Scientist: How does a nanobody grip a surface where helices, loops and a strand mix greasy side chains with charges and backbone polar groups? The target is 6-carboxy-5,6,7,8-tetrahydropterin synthase.

Target sequence: MITVTVKHHMSAGHRILGLDGPGSKCANLHGHTFGIEWTFRTDSTDVGAIEFAAVKATLRGWIDEHMDHGYLVDIGDVVLRDFLVAQDLKCFMVSGPPTTERIAATIAHATGRLVAANLIRVTVTEGPHNAATWEAEQ

Starting nanobody: EVQLVESGGGLVQPGGSLTLSCAASGFTIGIYYTAWYRQAPGKKRELVAGVNWDGSTTYMDSVKGRFTISRDNAKNSVYLQMNSLRAEDTAVYYCAAGENLSLRTQYWGQGTLVTVSS

Here is the predicted structure of the unmutated complex.
């Protein structure tokens, strides 16, 4: 089995409401540089089976267009969502609190629409010490 | 050749109901975020209700409990059921779909007029 890795990053804002105790500070609007790593499986070394440069350009371009320098907003965060929309500010909606885990899953879903390659893993890092990984079902 | 076509607008009395429909062609509506926006004359376009690819829904506060968004993947369509209509609901209603909430990157329908008046 051969794996191919694509890496990128984005600067994005988010907030996570409803946490108590030490996690409550994530309810402030704040930003991170998120690292993104996609891992694809291929069963062939044939160049025609995977166009690595095209996959990389597509995924990086999608991140740059839709998430980078914007906000990752919870669909249920009506106050922030409606403000961002009313001000025509760049924002990407997620289906719940925009945790690193949910961001990884969201990127994985989008990747399935964008490329035909066999995605097996997406890892998102948030700062130097936090990461979440989505893995395809075996 | 992506296209969104709204229908179901019209004149209705206060307290009445309407169902708006949005039929998509050229793409699969269920894999994107799809929403209804509205715009009254001289006002900014505002998000009314949305449904994400995983089925999660949300509403602006003033319509919550009165409006229901739904999606029929088999018909490649999204609907807005509007109950207990009020004069302030009068607007052109637009269907939109896309990867994010930016007005610049969404696909838009032509709009359908809803008028709530006696």
């Amino acid at each position: 089995m051969i794996t191919v890795t694509v890496k990128h990053h984005m600067s994005a804002g988010h907030r996570i409401l409803g946490l108590d105790g030490p996690g409550s500070k994530c309810a402030n609007l704040h930003g991170h540089t998120f690292g993104i790593e996609w891992t694809f499986r291929t069963d062939s070394t044939d160049v025609g089976a995977i166009e690595f440069a095209a996959v990389k350009a597509t995924l990086r371009g999608w991140i740059d267009e839709h998430m980078d320098h914007g906000y990752l907003v919870d669909i249920g965060d009506v106050v922030l969502r409606d403000f961002l929309v009313a001000q025509d500010l760049k924002c990407f909606m997620v289906s719940g609190p925009p945790t690193t885990e949910r961001i990884a899953a969201t990127i994985a879903h989008a990747t399935g629409r964008l490329v035909a390659a066999n995605l097996i893993r997406v890892t998102v890092t948030e700062g130097p010490h936090n990461a979440a990984t989505w893995e395809a079902e075996q | 050749e992506v296209q969104l076509v709204e229908s179901g607008g019209g004149l209705v009395q206060p307290g009445g109901s309407l169902t708006l429909s949005c039929a998509a062609s050229g793409f699969t509506i269920g894999i994107y975020y799809t929403a209804w926006y509205r715009q009254a004359p001289g006002k900014k376009r505002e998000l009314v209700a949305g449904v994400n690819w995983d089925g999660s829904t949300t509403y602006m506060d003033s319509v919550k409990g009165r409006f229901t968004i739904s999606r029929d993947n088999a018909k490649n369509s999204v609907y807005l059921q509007m109950n207990s209509l009020r004069a302030e609901d009068t607007a052109v209603y637009y269907c939109a779909a896309g990867e994010n909430l930016s007005l610049r990157t969404q696909y838009w329908g032509q709009g359908t007029l809803v008028t709530v008046s006696s």

Colleague: It has to cover greasy patches while replacing the hydrogen bonds that polar groups lose with water. The structures and binding changes here are all predictions, not measurements. Numbering runs sequentially along each chain, and every edit is made to the parent, the best binder so far.

Scientist: Any binding benefit from Arg104 to Phe, in CDR3?

Colleague: None, it's a predicted liability. An aromatic ring replaces a positive charge, but neither version is placed reliably on the target, so contacts can't explain it.

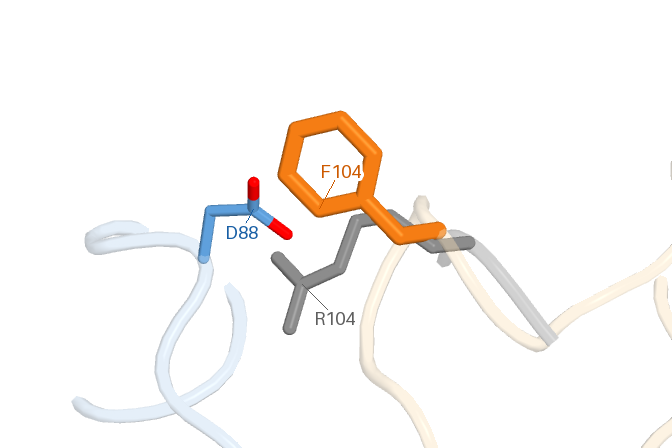
Arg104 to Phe near target Asp88, with the old side chain gray, the new one orange and target residues blue. Each close-up shows one of several predicted models, with close polar atoms joined by dashes; the description keeps to bonds found in a majority of the models.

Scientist: What's the verdict on Asn52 to Ser, Trp53 to Thr and Asp54 to Asn in CDR2, with Glu99 to Ile in CDR3?

Colleague: Unfavourable, with weaker predicted binding. The design sheds negative charge and a large ring, and its placement remains too uncertain to interpret.

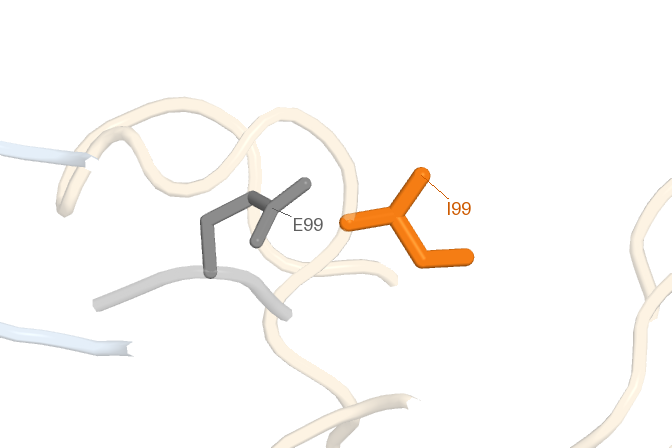
Glu99 to Ile, with the old binder laid onto the new pose.

Scientist: Does Thr58 to Ser, in CDR2, undermine the parent?

Colleague: No, predicted binding improves greatly, and this becomes the parent. The binder now has a defined pose, with Ser58 resting against target Ile75 and hydrogen bonding to its backbone and to target Arg81. Serine keeps the hydroxyl but drops a methyl, which may let it fit closer.

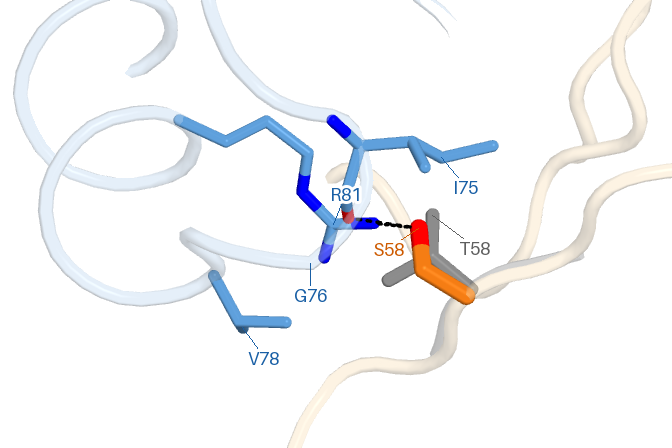
Thr58 to Ser beside target Ile75, Gly76, Val78 and Arg81.

Scientist: Does the design with Asn52 to Leu, in CDR2, bind more tightly than the parent?

Colleague: No, modelled binding is weaker. Asn52 hydrogen bonds to target Ser95, whereas leucine just lies against the target's Ile75, Val94 and Ser95. Binder Tyr33 also loses contact with Ile75, so the new packing apparently doesn't cover the losses.

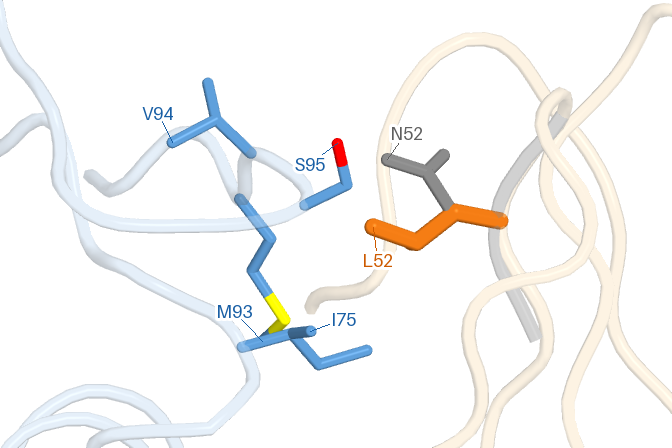
Asn52 to Leu beside target Ile75, Met93, Val94 and Ser95.

Scientist: Quick question: does Arg104 to Tyr make it bind better?

Colleague: No, it's predicted to bind worse. Either residue only grazes target Asp88. Elsewhere, binder Ile31 loses its backbone hydrogen bond to target Arg113, though the local contacts don't show why.

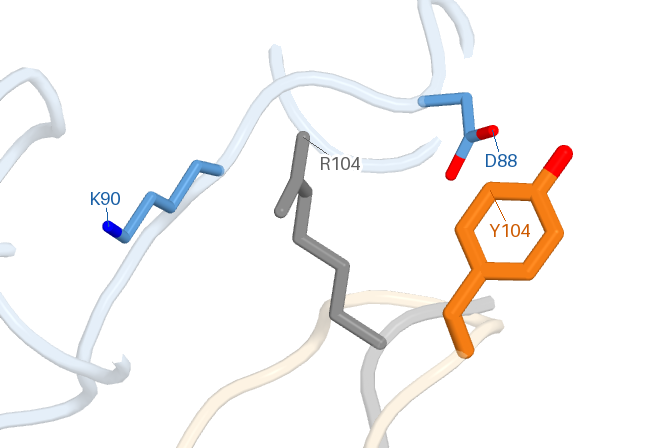
Arg104 to Tyr near target Asp88 and Lys90.

Scientist: Describe the consequence of Asn100 to Thr, in CDR3.

Colleague: Decline, and a large predicted one. Asn100 hydrogen bonds to target His66. Threonine touches the target's His66, Cys91 and Phe92 without that bond, perhaps because its short, branched side chain lacks the amide's reach.

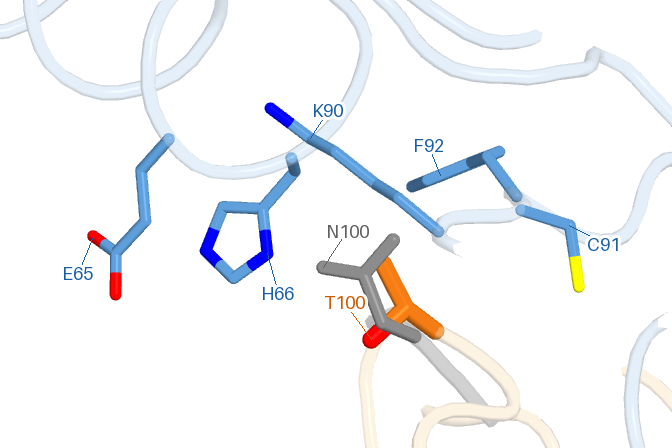
Asn100 to Thr among target His66, Cys91 and Phe92.

Scientist: Any benefit from Ile31 to Phe and Tyr33 to Phe in CDR1, Ser56 to Thr in CDR2 and Ser102 to Arg in CDR3?

Colleague: No predicted benefit or harm, so the parent stays. Positions 31, 33 and 56 keep their partners, and Phe31 adds a backbone hydrogen bond to target His109. Where serine brushes target Asp88, Arg102 bonds to its backbone and leans on target Lys90. Binder Leu103 and Arg104 gain packing too, so extra contacts needn't mean a better design.

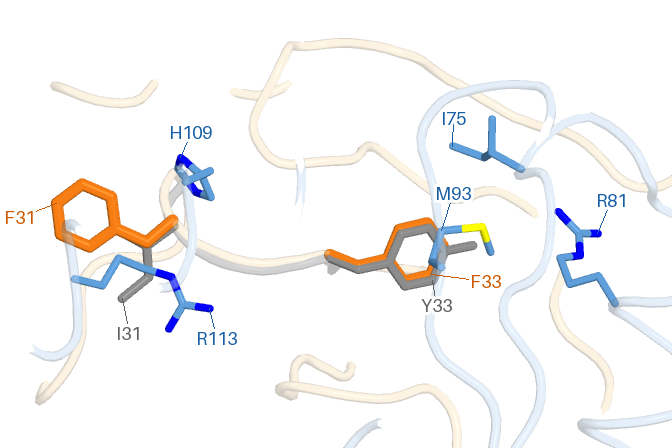
Ile31 to Phe and Tyr33 to Phe, with target Ile75, Met93, His109 and Arg113.

Scientist: What's the verdict on Ile31 to Glu and Tyr32 to Glu in CDR1, with Asn100 to His and Ser102 to His?

Colleague: Strongly unfavourable in the prediction, with no dependable pose. The parent's Ile31 and Tyr32 lie against target Arg113, and its Asn100 bonds to target His66. Acids near an arginine sound attractive, but this combination may sacrifice packing and hydrogen bonding.

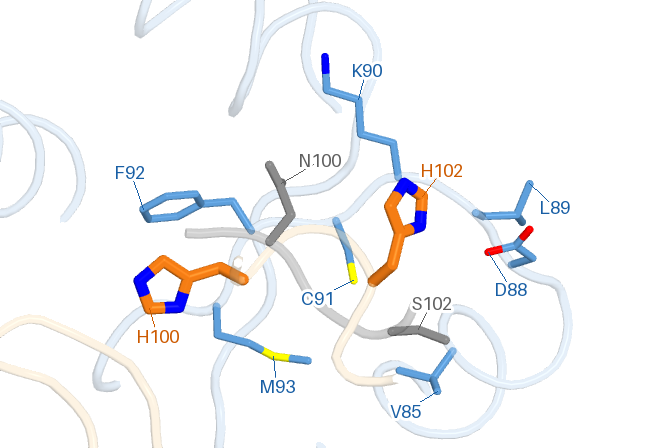
Asn100 to His and Ser102 to His, with target Asp88, Lys90, Cys91 and Phe92.

Scientist: Do Ile31 to Leu, Tyr33 to Arg, Ser56 to Ile and, in CDR3, Leu101 to Val undermine the parent?

Colleague: Yes, predicted binding falls sharply. Val101 keeps leucine's partners, but positions 33 and 56 leave target Ile75, and binder Ser58 loses its bond to that backbone. Hydrogen bonds from position 31 to target Arg113 and binder Glu99 to target Trp62 also go. Uncovering greasy Ile75 plausibly contributes.

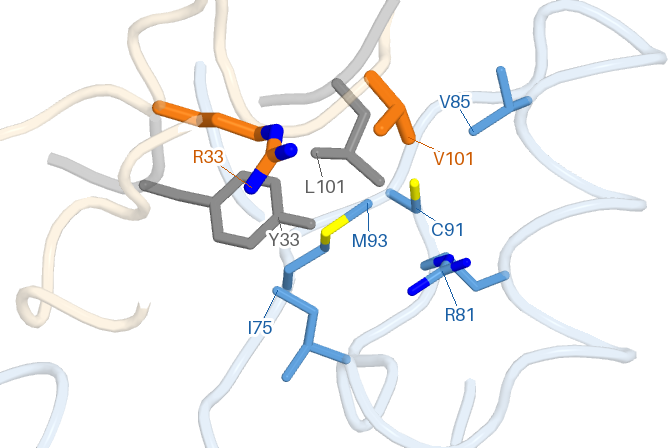
Leu101 to Val and Tyr33 to Arg, with target Ile75, Val85, Cys91 and Met93.

Scientist: Does Glu99 to Arg give tighter binding than the parent?

Colleague: No, computed binding is far weaker and the pose becomes uncertain. Glu99 sits against the target's Trp62 and His66, hydrogen bonds to Trp62 and forms a salt bridge with target Arg113. Reversing the charge probably turns that attraction into repulsion.

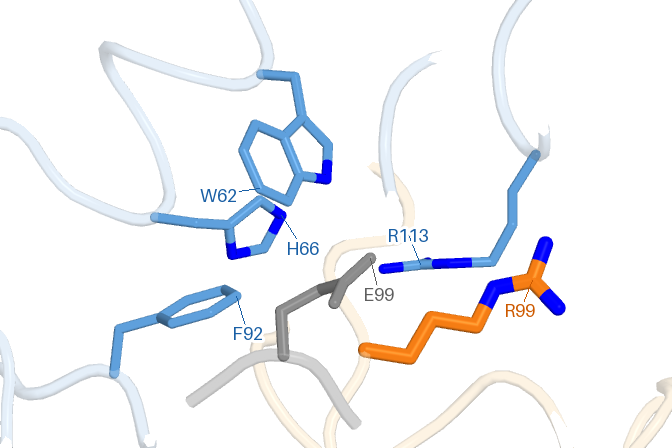
Glu99 to Arg laid onto the parent's pose, with target Trp62, His66, Phe92 and Arg113.

Scientist: Quickly, do Tyr32 to Glu, Trp53 to Asn, Asp54 to Thr and Asn100 to Leu help?

Colleague: No, it's expected to bind much worse, with no clear placement. In the parent, Tyr32 and Trp53 cover the target's Arg113 and His109, while Asp54 and Asn100 bond to its Ser95 and His66. Any of those losses could matter.

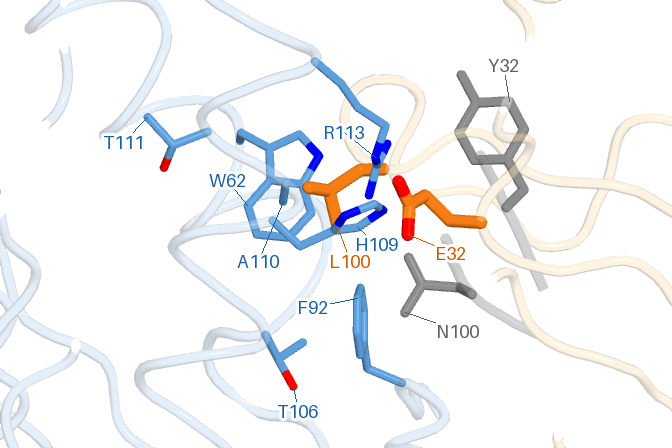
Asn100 to Leu and Tyr32 to Glu laid onto the parent's pose, with target Trp62, Phe92, His109 and Arg113.

Scientist: A verdict on Ile31 to Leu, Asp54 to Trp, Ser56 to Arg and Ser102 to Arg?

Colleague: Decline, predicted to be steep, and the pose is unresolved. The parent's small Asp54 and Ser56 both meet target Ser95. Bulky replacements might crowd it, but no edit is isolated.

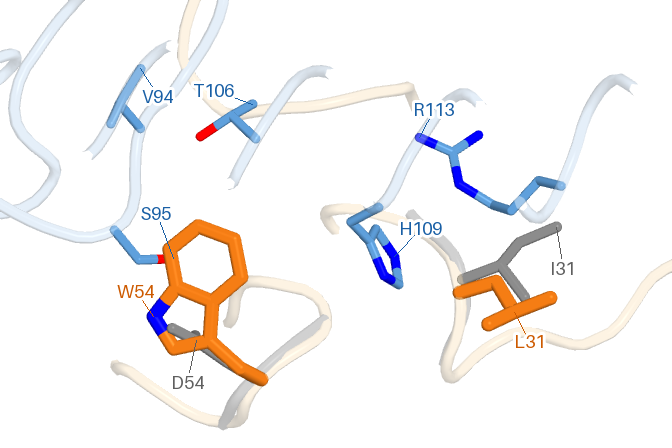
Asp54 to Trp and Ile31 to Leu laid onto the parent's pose, with target Val94, Ser95, His109 and Arg113.

Scientist: Any benefit from Leu101 to Phe?

Colleague: None, it's a major predicted liability. Leucine nestles among the target's Val85, Cys91 and Met93, while phenylalanine leaves no trustworthy pose. The rigid ring may be too large for that space.

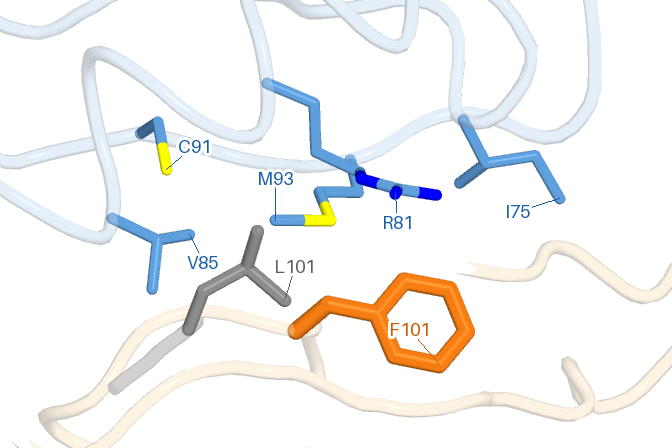
Leu101 to Phe among target Val85, Cys91 and Met93.

Scientist: What's the verdict on Tyr32 to Gly, Tyr33 to Ile, Asn52 to Leu and Ser58 to Met?

Colleague: Unfavourable, with far weaker modelled binding. Positions 32 and 33 lose steady contact, and 52 and 58 touch the target without their hydrogen bonds. The binder shifts, its Ser56 leaving target Ile75 and its Leu101 leaving target Val85 and Cys91. The lost rings and bonds may jointly hold it in register.

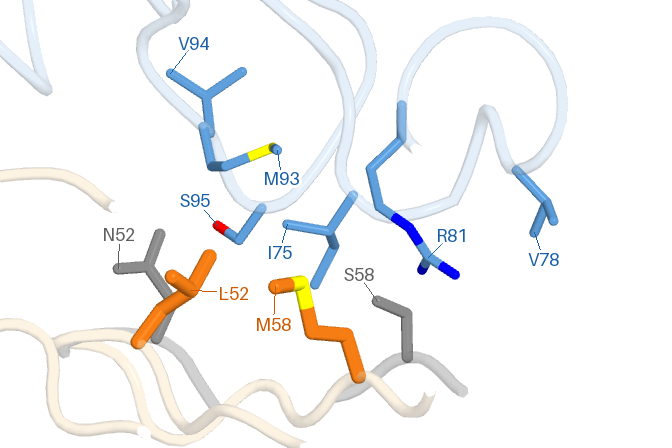
Asn52 to Leu and Ser58 to Met, with target Ile75, Arg81 and Ser95.

Scientist: Do Ile31 to Phe, Tyr33 to Phe, Ser56 to Thr and Leu101 to Thr undermine what the parent does well?

Colleague: No, they build on it with better predicted binding, and all four carry forward. Positions 31, 33 and 56 keep their packing, though 31 loses its backbone bond to target Arg113. Thr101 still touches target Val85 and Met93, and now bonds to target Cys91's backbone through its own backbone and its hydroxyl. That may explain the gain, since the other three edits are neutral alongside Ser102 to Arg, but that comparison doesn't isolate Thr101.

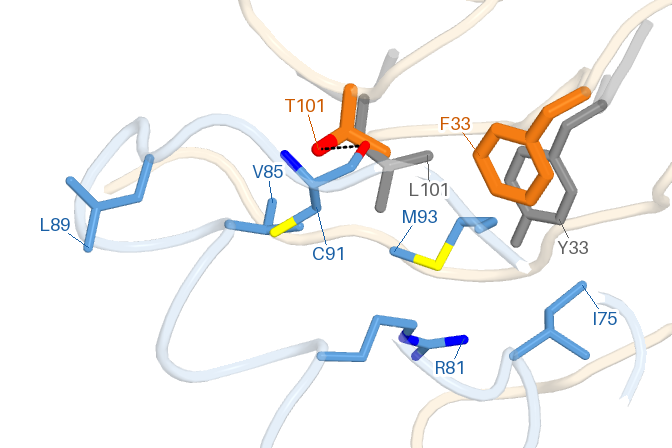
Leu101 to Thr and Tyr33 to Phe, with target Ile75, Val85, Cys91 and Met93.

Scientist: Does the design with Phe31 to Lys, Asn52 to Tyr, Trp53 to His and Arg104 to Lys bind more tightly?

Colleague: No, predicted binding is far weaker. Tyr52 trades hydrogen bonds to target Met93 and Ser95 for packing. Binder Asn100 switches its bonds from target His66 to Met93, and binder Thr101 leaves target Val85. His53 still meets target His109 and Lys31's backbone gains a bond to it, but the rearrangement seems to cost more.

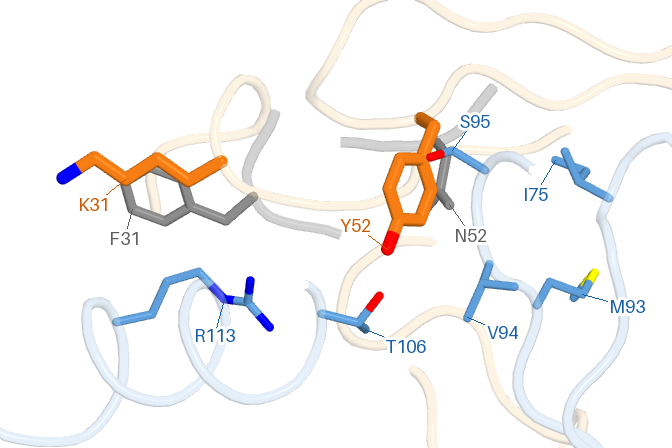
Asn52 to Tyr and Phe31 to Lys, with target Met93, Val94, Ser95 and Arg113.

Scientist: Quick question: does Asn52 to Leu make this parent bind better?

Colleague: No, predicted binding stays about the same, and Asn52 stays. Leucine swaps bonds to the target's Met93 backbone and Ser95 for packing across its Ile75, Met93, Val94 and Ser95. Binder Tyr32 leaves target Arg113, and binder Asn100 loses a bond to target His66. Since this edit hurts the earlier parent, its cost seems to depend on its neighbours.

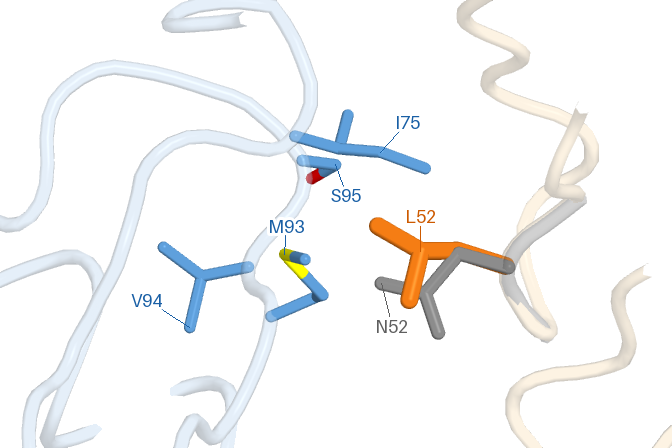
Asn52 to Leu among target Ile75, Met93, Val94 and Ser95.

Scientist: Which design is best overall?

Colleague: The one carrying Thr58 to Ser, Ile31 to Phe, Tyr33 to Phe, Ser56 to Thr and Leu101 to Thr. It has a confidently modelled interface and is predicted to bind far better than the start.

Its sequence: EVQLVESGGGLVQPGGSLTLSCAASGFTIGFYFTAWYRQAPGKKRELVAGVNWDGTTSYMDSVKGRFTISRDNAKNSVYLQMNSLRAEDTAVYYCAAGENTSLRTQYWGQGTLVTVSS

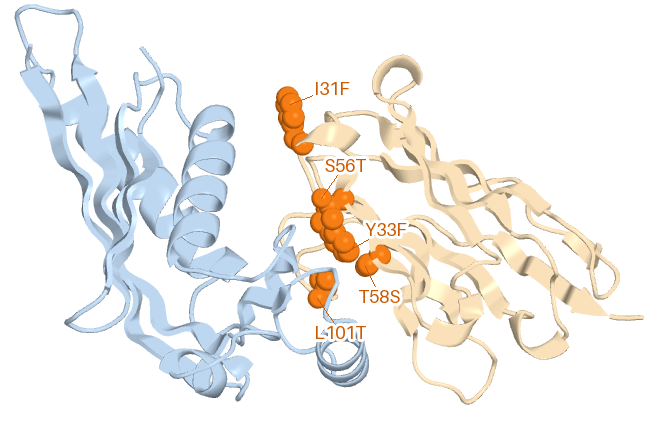
The final complex, with the target pale blue, the binder pale orange and side chains changed from the start as orange spheres.

Scientist: So what does this target want from a binder?

Colleague: The predictions favour well-placed polar groups, most clearly a small hydroxyl at 58 for the target's Ile75 backbone and Arg81, an acid at 99 for its Trp62 and Arg113, and an amide at 100 for its His66. The binder's compact Thr101, Asn52 and Asp54 bond along the target strand from Cys91 to Ser95, though 52 can tolerate leucine.

Around these, the best design packs Phe33 and Thr56 against target Ile75, Phe31 and Tyr32 against target Arg113, and Trp53 against target His109, although that evidence comes from combined edits. The predictions argue against arginine at 99, threonine at 100, aromatic rings at 101 or 104, and assuming that extra packing repays a lost hydrogen bond.